# A nanobody against a MarR family protein

An aspartate sat on a strand of the target, a MarR family protein, right where the nanobody's CDR1 loop ran past. Leucines lay close by, while a helix bearing tyrosines faced CDR2.

Target sequence: MIEIKLKRKTNGEKIIKELEAIYGTKQRLERIVERNPKDAKAYYDLDDWNYYKDHLDEEVTEEDVLIRDKFLFDKGEIDILNSIKENNPKNLTELAKLVDKNISNILSTIDKLEKEGLIKIEEGNKNSKIPILTYDAIEIAI

Starting nanobody: EVQLVESGGGLVQAGGSLRLSCVASGIIYDSNVMAWYRQPPGNERDWVATIYRGVTRYADSVKGRFTVSRDNAKNTLYLQMNSLEPEDTATYYCWDELRDIWGQGTLVTVSS

The predicted pose of the binder on its target:
């Protein structure tokens, strides 16, 4: 069995800014929690907001841990993730060039990575699609 | 392609217990919202329980009787159902919010 850790370094200030981007105000998040009893993420996010509003400088490493009997990512996926981290491509066409493939060849991999939560796609200037890493690091222990 | 497969349903007498499993063929993270829903015969699909990281939420009708949990090493979501009542009779489905996919369901029948 191998342990795979997906890590992201952040801090209280960044966490608050991300919550503001998702919910607008803390008052709006409070209303969501009150009116949506099934929304466990909203409950978790409100707890985060209540804590980090008073701990803006606190450094945090967020992680998800997987324990598997084999490595989950092929070379093509790793190449795409590394290129996003190292080059911050401004669109998927640029990413395709960086990994030396045409865009049609990477779209299925991009879709898989997004559905697995390893990247997200944001809209940029001129309707471009910007790939963003969800995690900063992947650590593997035997 | 990620798929969800529920199991553990069956016939049980009122007051009994069952544990449902939902096995995913892909990665399940703590940061992945997962939920159980149920569809009673002839009715709409109703929310049962949700889990996100260490937070769990339950429909009022199952609070104190049902417990949702997960084992990310096994890519499995669980629903422990205790003190079962005939009104709990339904097909139970698990849902992966990240991928917006559902399992095929497992039937639970609670006899009086």
């Amino acid at each position: 069995m191998i342990e795979i850790k997906l890590k992201r370094k952040t801090n209280g200030e960044k966490i608050i800014k991300e919550l503001e981007a998702i919910y607008g105000t803390k008052q709006r998040l409070e209303r969501i929690v009150e009116r949506n009893p099934k929304d466990a993420k909203a409950y978790y996010d409100l707890d985060d907001w209540n804590y980090y509003k008073d701990h803006l400088d606190e450094e945090v490493t967020e992680e998800d841990v997987l324990i598997r009997d084999k490595f989950l990512f092929d070379k093509g996926e790793i190449d795409i993730l590394n290129s996003i981290k190292e080059n911050n491509p401004k669109n998927l066409t640029e990413l395709a060039k960086l990994v030396d493939k045409n865009i049609s060849n990477i779209l299925s991999t991009i879709d898989k990575l997004e559905k697995e939560g390893l990247i997200k796609i944001e809209e940029g200037n001129k309707n471009s699609k910007i790939p963003i890493l969800t995690y900063d690091a992947i650590e593997i222990a035997i | 392609e990620v798929q969800l497969v529920e199991s553990g349903g069956g016939l049980v007498q009122a007051g009994g217990s069952l544990r449902l499993s939902c096995v995913a063929s892909g990665i399940i993270y703590d940061s992945n919202v997962m939920a159980w829903y149920r569809q009673p015969p002839g009715n709409e699909r109703d929310w049962v329980a949700t889990i996100y990281r260490g937070v769990t939420r339950y429909a009022d009708s199952v609070k104190g009787r049902f417990t949702v949990s997960r084992d990310n090493a096994k890519n499995t979501l669980y629903l422990q159902m205790n003190s079962l009542e005939p009104e709990d009779t339904a097909t139970y489905y698990c849902w992966d919010e990240l991928r917006d996919i559902w399992g095929q369901g497992t039937l639970v029948t609670v006899s009086s």

Numbering runs sequentially along each chain, with no antibody scheme, and makes that aspartate the target's D64. All structures and outcomes here were computed, and none was checked by experiment. Each trial made swaps in the best design so far, called the reference.

## CDR2 beside the helix

Trial 1 combined R53K and G54D in the binder. R53 had rested against the target's Y44, while G54 had no steady partner. Predicted binding seemed stronger than for the starting design, and both swaps were carried forward. K53 stayed against Y44, D54 only grazed it, and the binder's L98 reached the target's G117. These modest differences did not reveal which swap mattered.

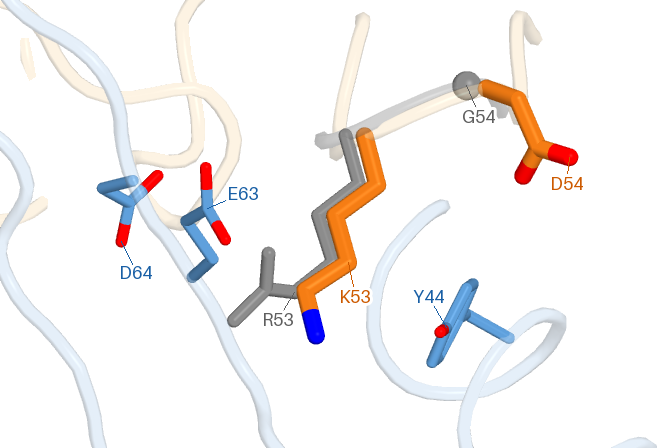
R53K and G54D near the target's Y44, E63 and D64, with old side chains gray, new ones orange and target residues blue. These views use one predicted model apiece and draw its polar contacts as dashes; only those that persist from model to model count as bonds in the text.

## CDR1 along the strand

Trial 2 made Y29L. The tyrosine had packed against the target's L6, D64 and L66 and hydrogen-bonded to the backbone of E116. The computed result was an improvement in binding, so this became the reference. Leucine kept that packing and added the target's Y135. The binder's N72 and N75 engaged the target's R68, with N72 also bonding to the V65 backbone, although the binder's V33 and L98 lost contacts and its R99 lost a salt bridge to E116. The smaller side chain probably let the nanobody settle better along the strand.

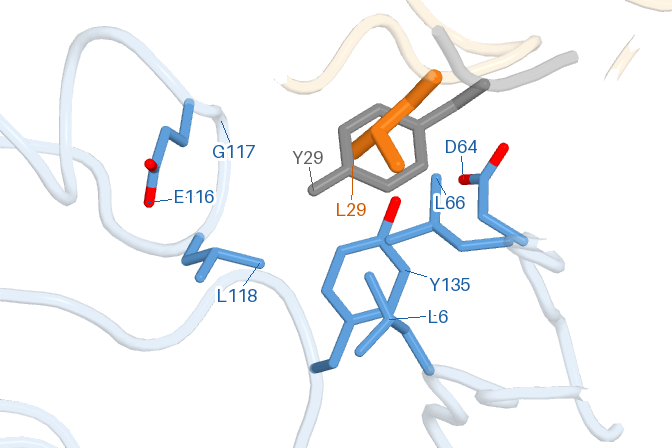
Y29L among the target's L6, D64, L66, E116 and Y135.

Trial 3 tried L29F, replacing the leucine that lay against the target's L6, D64, L66 and Y135. Predicted affinity was far below that of the reference. Phenylalanine found no stable contact, the binder's I27 left the target's F73, and the binder's N72 lost hydrogen bonds. Perhaps the ring offered neither leucine's compact fit nor the hydroxyl that could anchor a tyrosine.

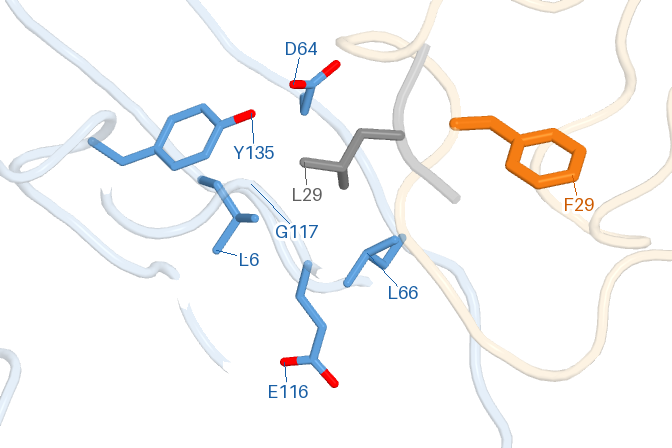
L29F with the target's L6, D64, L66 and Y135.

Trial 4 brought together I27V, I28L, L29E and D30W. I27 had touched the target's L66, L72, F73 and E116, I28 had brushed L66, and L29 had occupied its largely hydrophobic patch. D30 had bonded to D64 through its backbone, despite their like charges. Binding looked far weaker than for the reference in the prediction. The nanobody shifted, putting V27 on the target's R68, L28 loosely by V65 and E29 on L66, while W30 kept the backbone bond. A carboxylate against leucine was a plausible cost, though it was not tested alone.

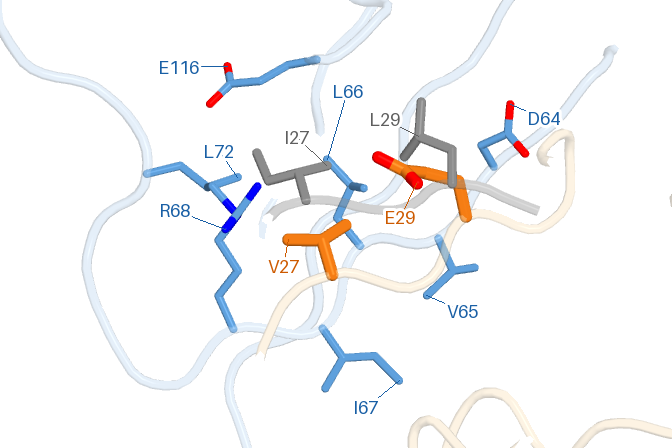
L29E and I27V near the target's D64, L66, R68 and L72.

## Contacts across the CDR loops

Trial 5 paired K53L with R57F. K53 had leaned on the target's Y44, and R57 had packed against A40 and Y43 while hydrogen-bonding to the P37 backbone. The outcome was a steep decline in predicted binding. The nanobody could no longer be placed with confidence, so no new contacts could be read. Phenylalanine cannot donate arginine's hydrogen bond, which may have contributed.

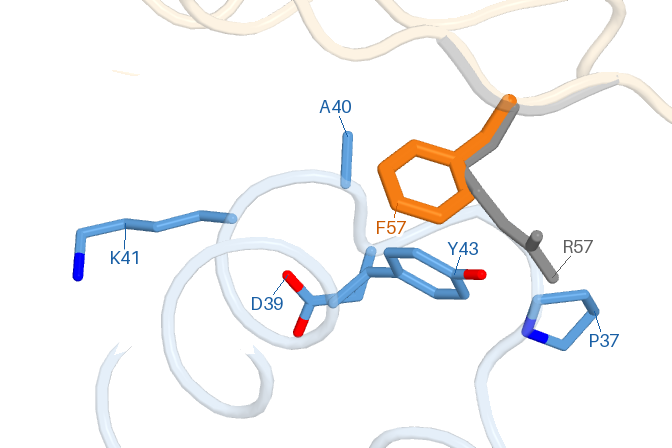
R57F laid onto the earlier design's pose, beside the target's P37, A40 and Y43.

Trial 6 made I28Y, L29W, T50W and K53G. I28 and L29 had lain by the target's L66 and K53 by Y44, while T50 had touched A40 and bonded to the K38 backbone. Against the reference, modelled affinity was much lower. The nanobody took a different pose, with W50 against the target's K38, A40 and Y43 and bonded to the backbone at P37 and K38. Y28, W29 and G53 held nothing steadily. The added bulk may not have fitted the earlier arrangement.

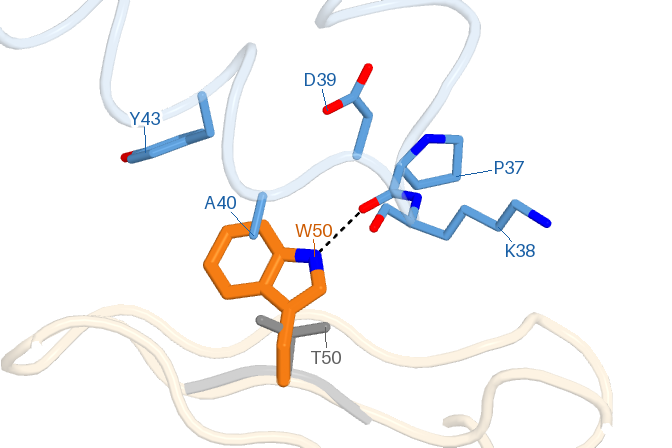
T50W near the target's P37, K38, A40 and Y43, with the old binder laid onto the new pose.

Trial 7 tested L29M and D30N, changing the leucine beside the target's L6 and L66 and the aspartate whose backbone bonded to D64. Predicted binding appeared weaker than for the reference. M29 had no lasting contact and N30 only skimmed D64. The binder's I27 lost the target's L72, F73 and E116, although framework Y37 gained a bond to the target's K38. Any relief of charge repulsion was apparently outweighed by a looser CDR1.

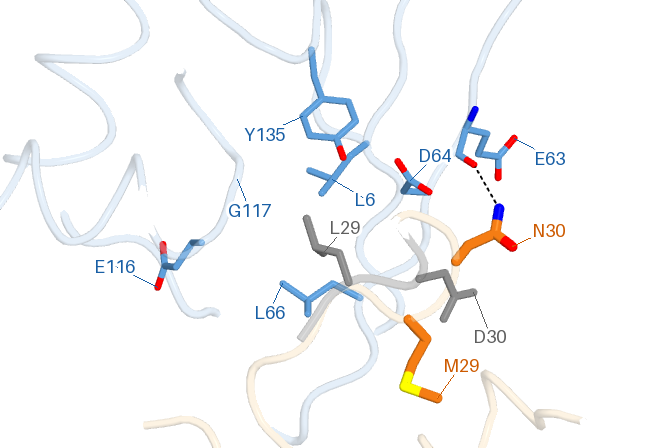
L29M and D30N with the target's L6, D64, L66 and Y135.

Trial 8 combined T50K and R99H. T50 had bonded to the target's backbone at K38, and R99 had done so at K115 while also packing against that residue. Computed binding declined sharply, and no reliable pose emerged. Lysine may have been too long and too positive for a place beside K38, or histidine too short to reach K115.

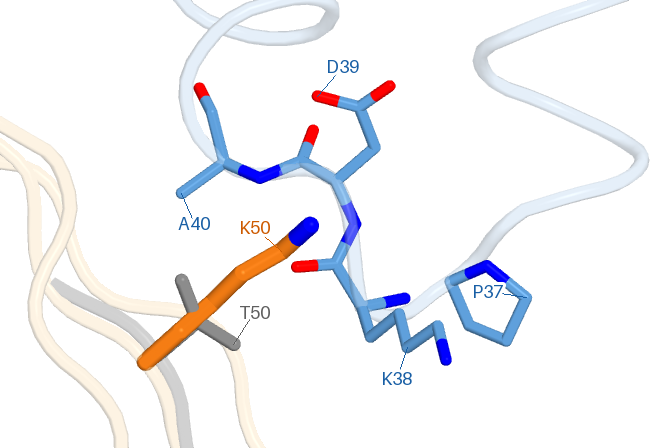
T50K laid onto the earlier design's pose, near the target's P37, K38, D39 and A40.

Trial 9 made Y52D and L98M. Y52 had covered A40, K41 and Y44 on the target's helix, and L98 had touched K115. Expected affinity was far lower than for the reference, and the nanobody's position was uncertain. Trading a broad aromatic surface for a small charged group seemed the likelier cause, but the methionine could not be excluded.

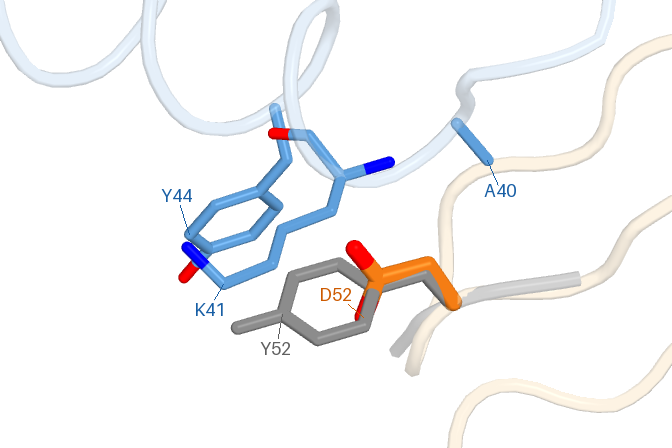
Y52D laid onto the earlier design's pose, against the target's A40, K41 and Y44.

Trial 10 used Y52D with L29Y, K53W and D54L. The old CDR2 residues had gathered around the target's Y44, D54 only lightly, while L29 had sat by L6 and L66. Modelled binding seemed much weaker than for the reference. There was again no trustworthy pose to inspect. Sharing Y52D with the previous trial pointed toward that swap, but this variant also undid the favorable Y29L.

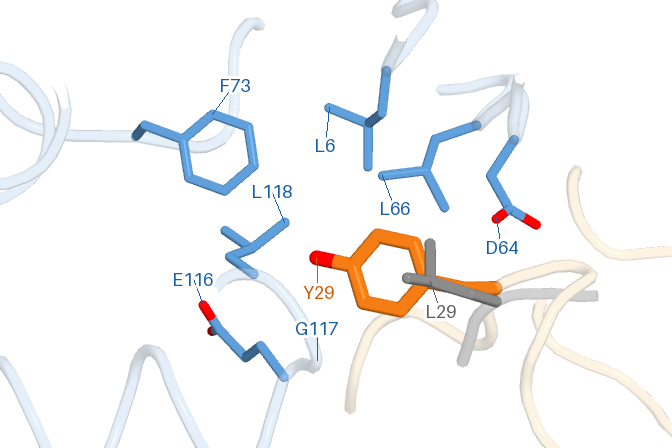
L29Y laid onto the earlier design's pose, among the target's L6, D64, L66 and E116.

## CDR1 and the surface around the target's G117

Trial 11 introduced I27Y, D30R, S31Q and N32Y. I27 had lain against the target's L66, L72, F73 and E116. D30 and S31 had bonded to D64, S31 also to Y135, and N32 had no regular partner. The predicted outcome was better binding, and this variant became the reference.

Y27 kept L66, L72 and E116 and added a hydrogen bond to the E116 backbone. R30 retained its backbone bond and packed against D64, while Q31 rested on Y135. Y32 reached the target's G117 and K120, bonding to T134 and the G117 backbone. Elsewhere in the binder, K53 formed a salt bridge with the target's E62 and L98 regained G117, but L29 now touched only D64. The new tyrosine contacts and the removal of a like-charge pair could both have helped.

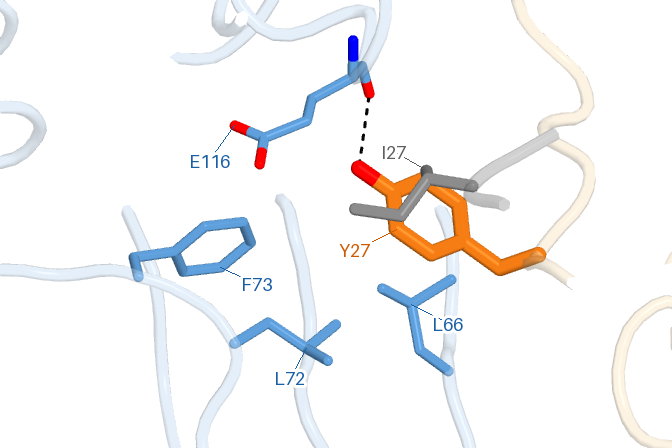
I27Y beside the target's L66, L72, F73 and E116.

Trial 12 paired L29N with Y32W. L29 had touched the target's D64, and Y32 had engaged G117, K120 and T134. Relative to the new reference, predicted affinity was far lower. N29 merely brushed the target's D64 and V65, as W32 did K115 and E116, and the salt bridge to E62 disappeared. Tryptophan, larger and without a hydroxyl, probably could not stand in for tyrosine, though N29 may have shared the cost.

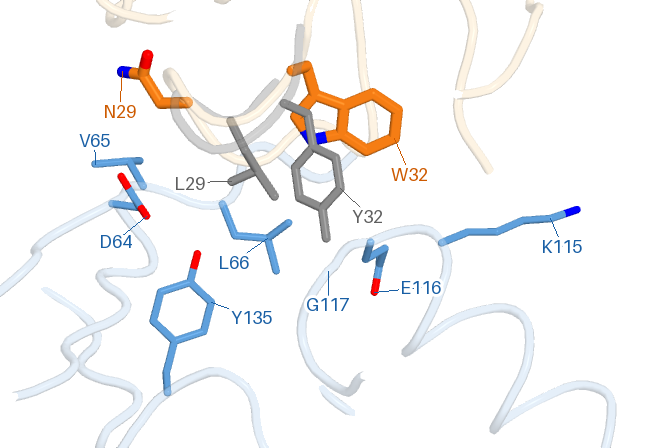
L29N and Y32W near the target's D64, V65, K115, E116 and G117.

Trial 13 made Y32N alone, restoring the starting residue where tyrosine had met the target's G117, K120 and T134. Computed binding looked much weaker than for the reference. Asparagine made no steady contact and the pose shifted, bringing the binder's I28 onto the target's L66 and R68 while Y27 lost L66 and E116. This isolated Y32 as important in this version of the loop, probably because its ring and hydroxyl anchored CDR1 at a distance asparagine could not span.

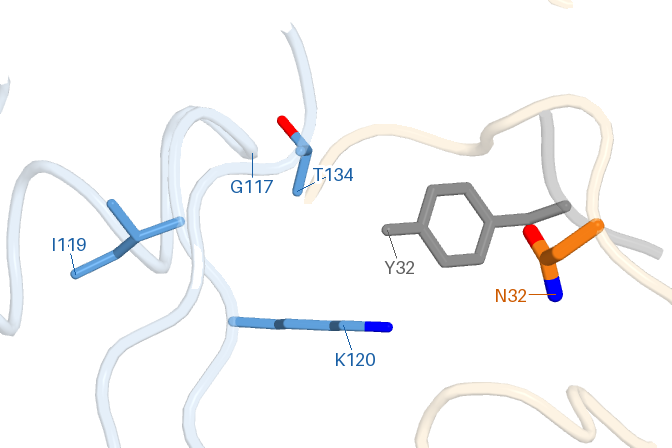
Y32N with the target's G117, I119, K120 and T134.

## Side chains that met the target's backbone

Trial 14 tried R99D in CDR3, where arginine had hydrogen-bonded to the backbone of the target's K115. The result was a large drop in predicted binding. D99 did form a salt bridge with K115, but the nanobody moved, so that its Y27 left the target's E116 and its L29 left D64. The new charge pair apparently came at the expense of the CDR1 fit.

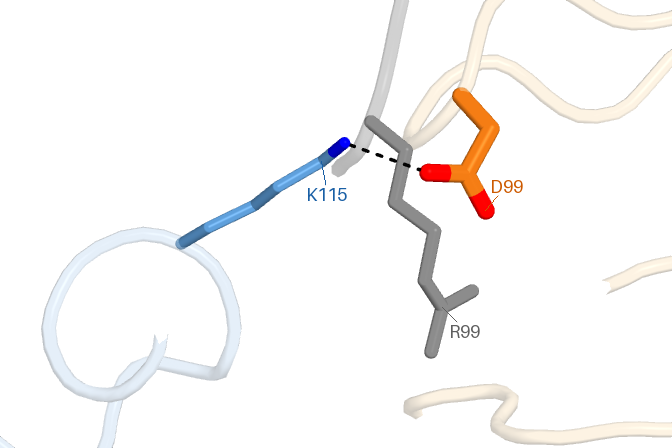
R99D beside the target's K115.

Trial 15 combined Y27F and R57D. Y27 had bonded to the target's E116 backbone while packing on L66 and L72, and R57 to the P37 backbone while packing on A40 and Y43. Expected affinity fell far below that of the reference, with no dependable pose. Neither new side chain can donate a hydrogen bond, which offered a possible reason, but their effects could not be separated.

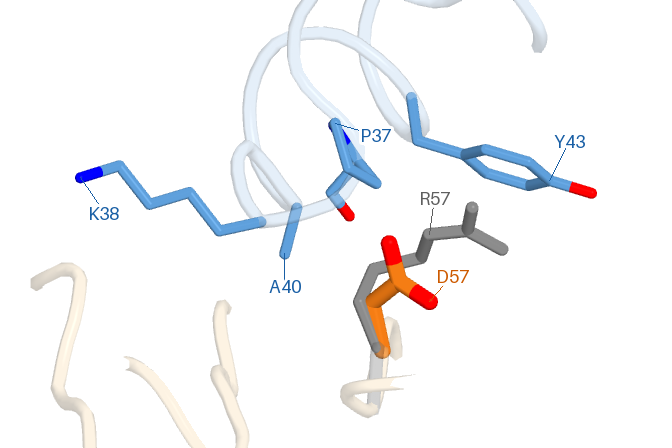
R57D laid onto the earlier design's pose, near the target's P37, K38, A40 and Y43.

## The whole interface

The best design came from trial 11 and was predicted to bind far better than the start. It carried I27Y, Y29L, D30R, S31Q, N32Y, R53K and G54D.

Final nanobody: EVQLVESGGGLVQAGGSLRLSCVASGYILRQYVMAWYRQPPGNERDWVATIYKDVTRYADSVKGRFTVSRDNAKNTLYLQMNSLEPEDTATYYCWDELRDIWGQGTLVTVSS

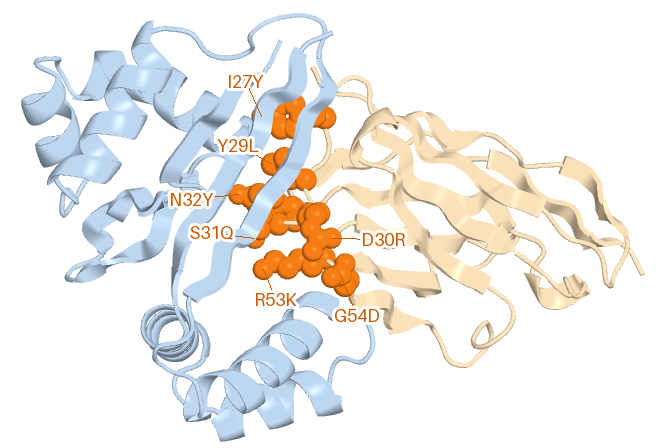
The final complex, with the target pale blue, the binder pale orange and side chains that differ from the start as orange spheres.

The predictions favored a binder that held the target's strand and G117 region with CDR1 while covering the helix with CDR2. The clearest preferences were tyrosine at binder position 32, reaching the target's G117 and T134, and arginine over aspartate at 99, by the K115 backbone. Leucine at 29 beat tyrosine and phenylalanine, at least before its neighbors changed. Tyrosine at 27, arginine at 30 and glutamine at 31 were favored only as part of a group.

On the helix side, the favored designs kept a small polar T50, an aromatic Y52, a basic residue at 53 and a long hydrogen-bond donor in R57, though that evidence came from combined swaps. The things to avoid, on these predictions, were phenylalanine at 29, a short side chain at 32, aspartate at 99 even with its salt bridge and, less certainly, bulk at 50 or acids at 52 and 57.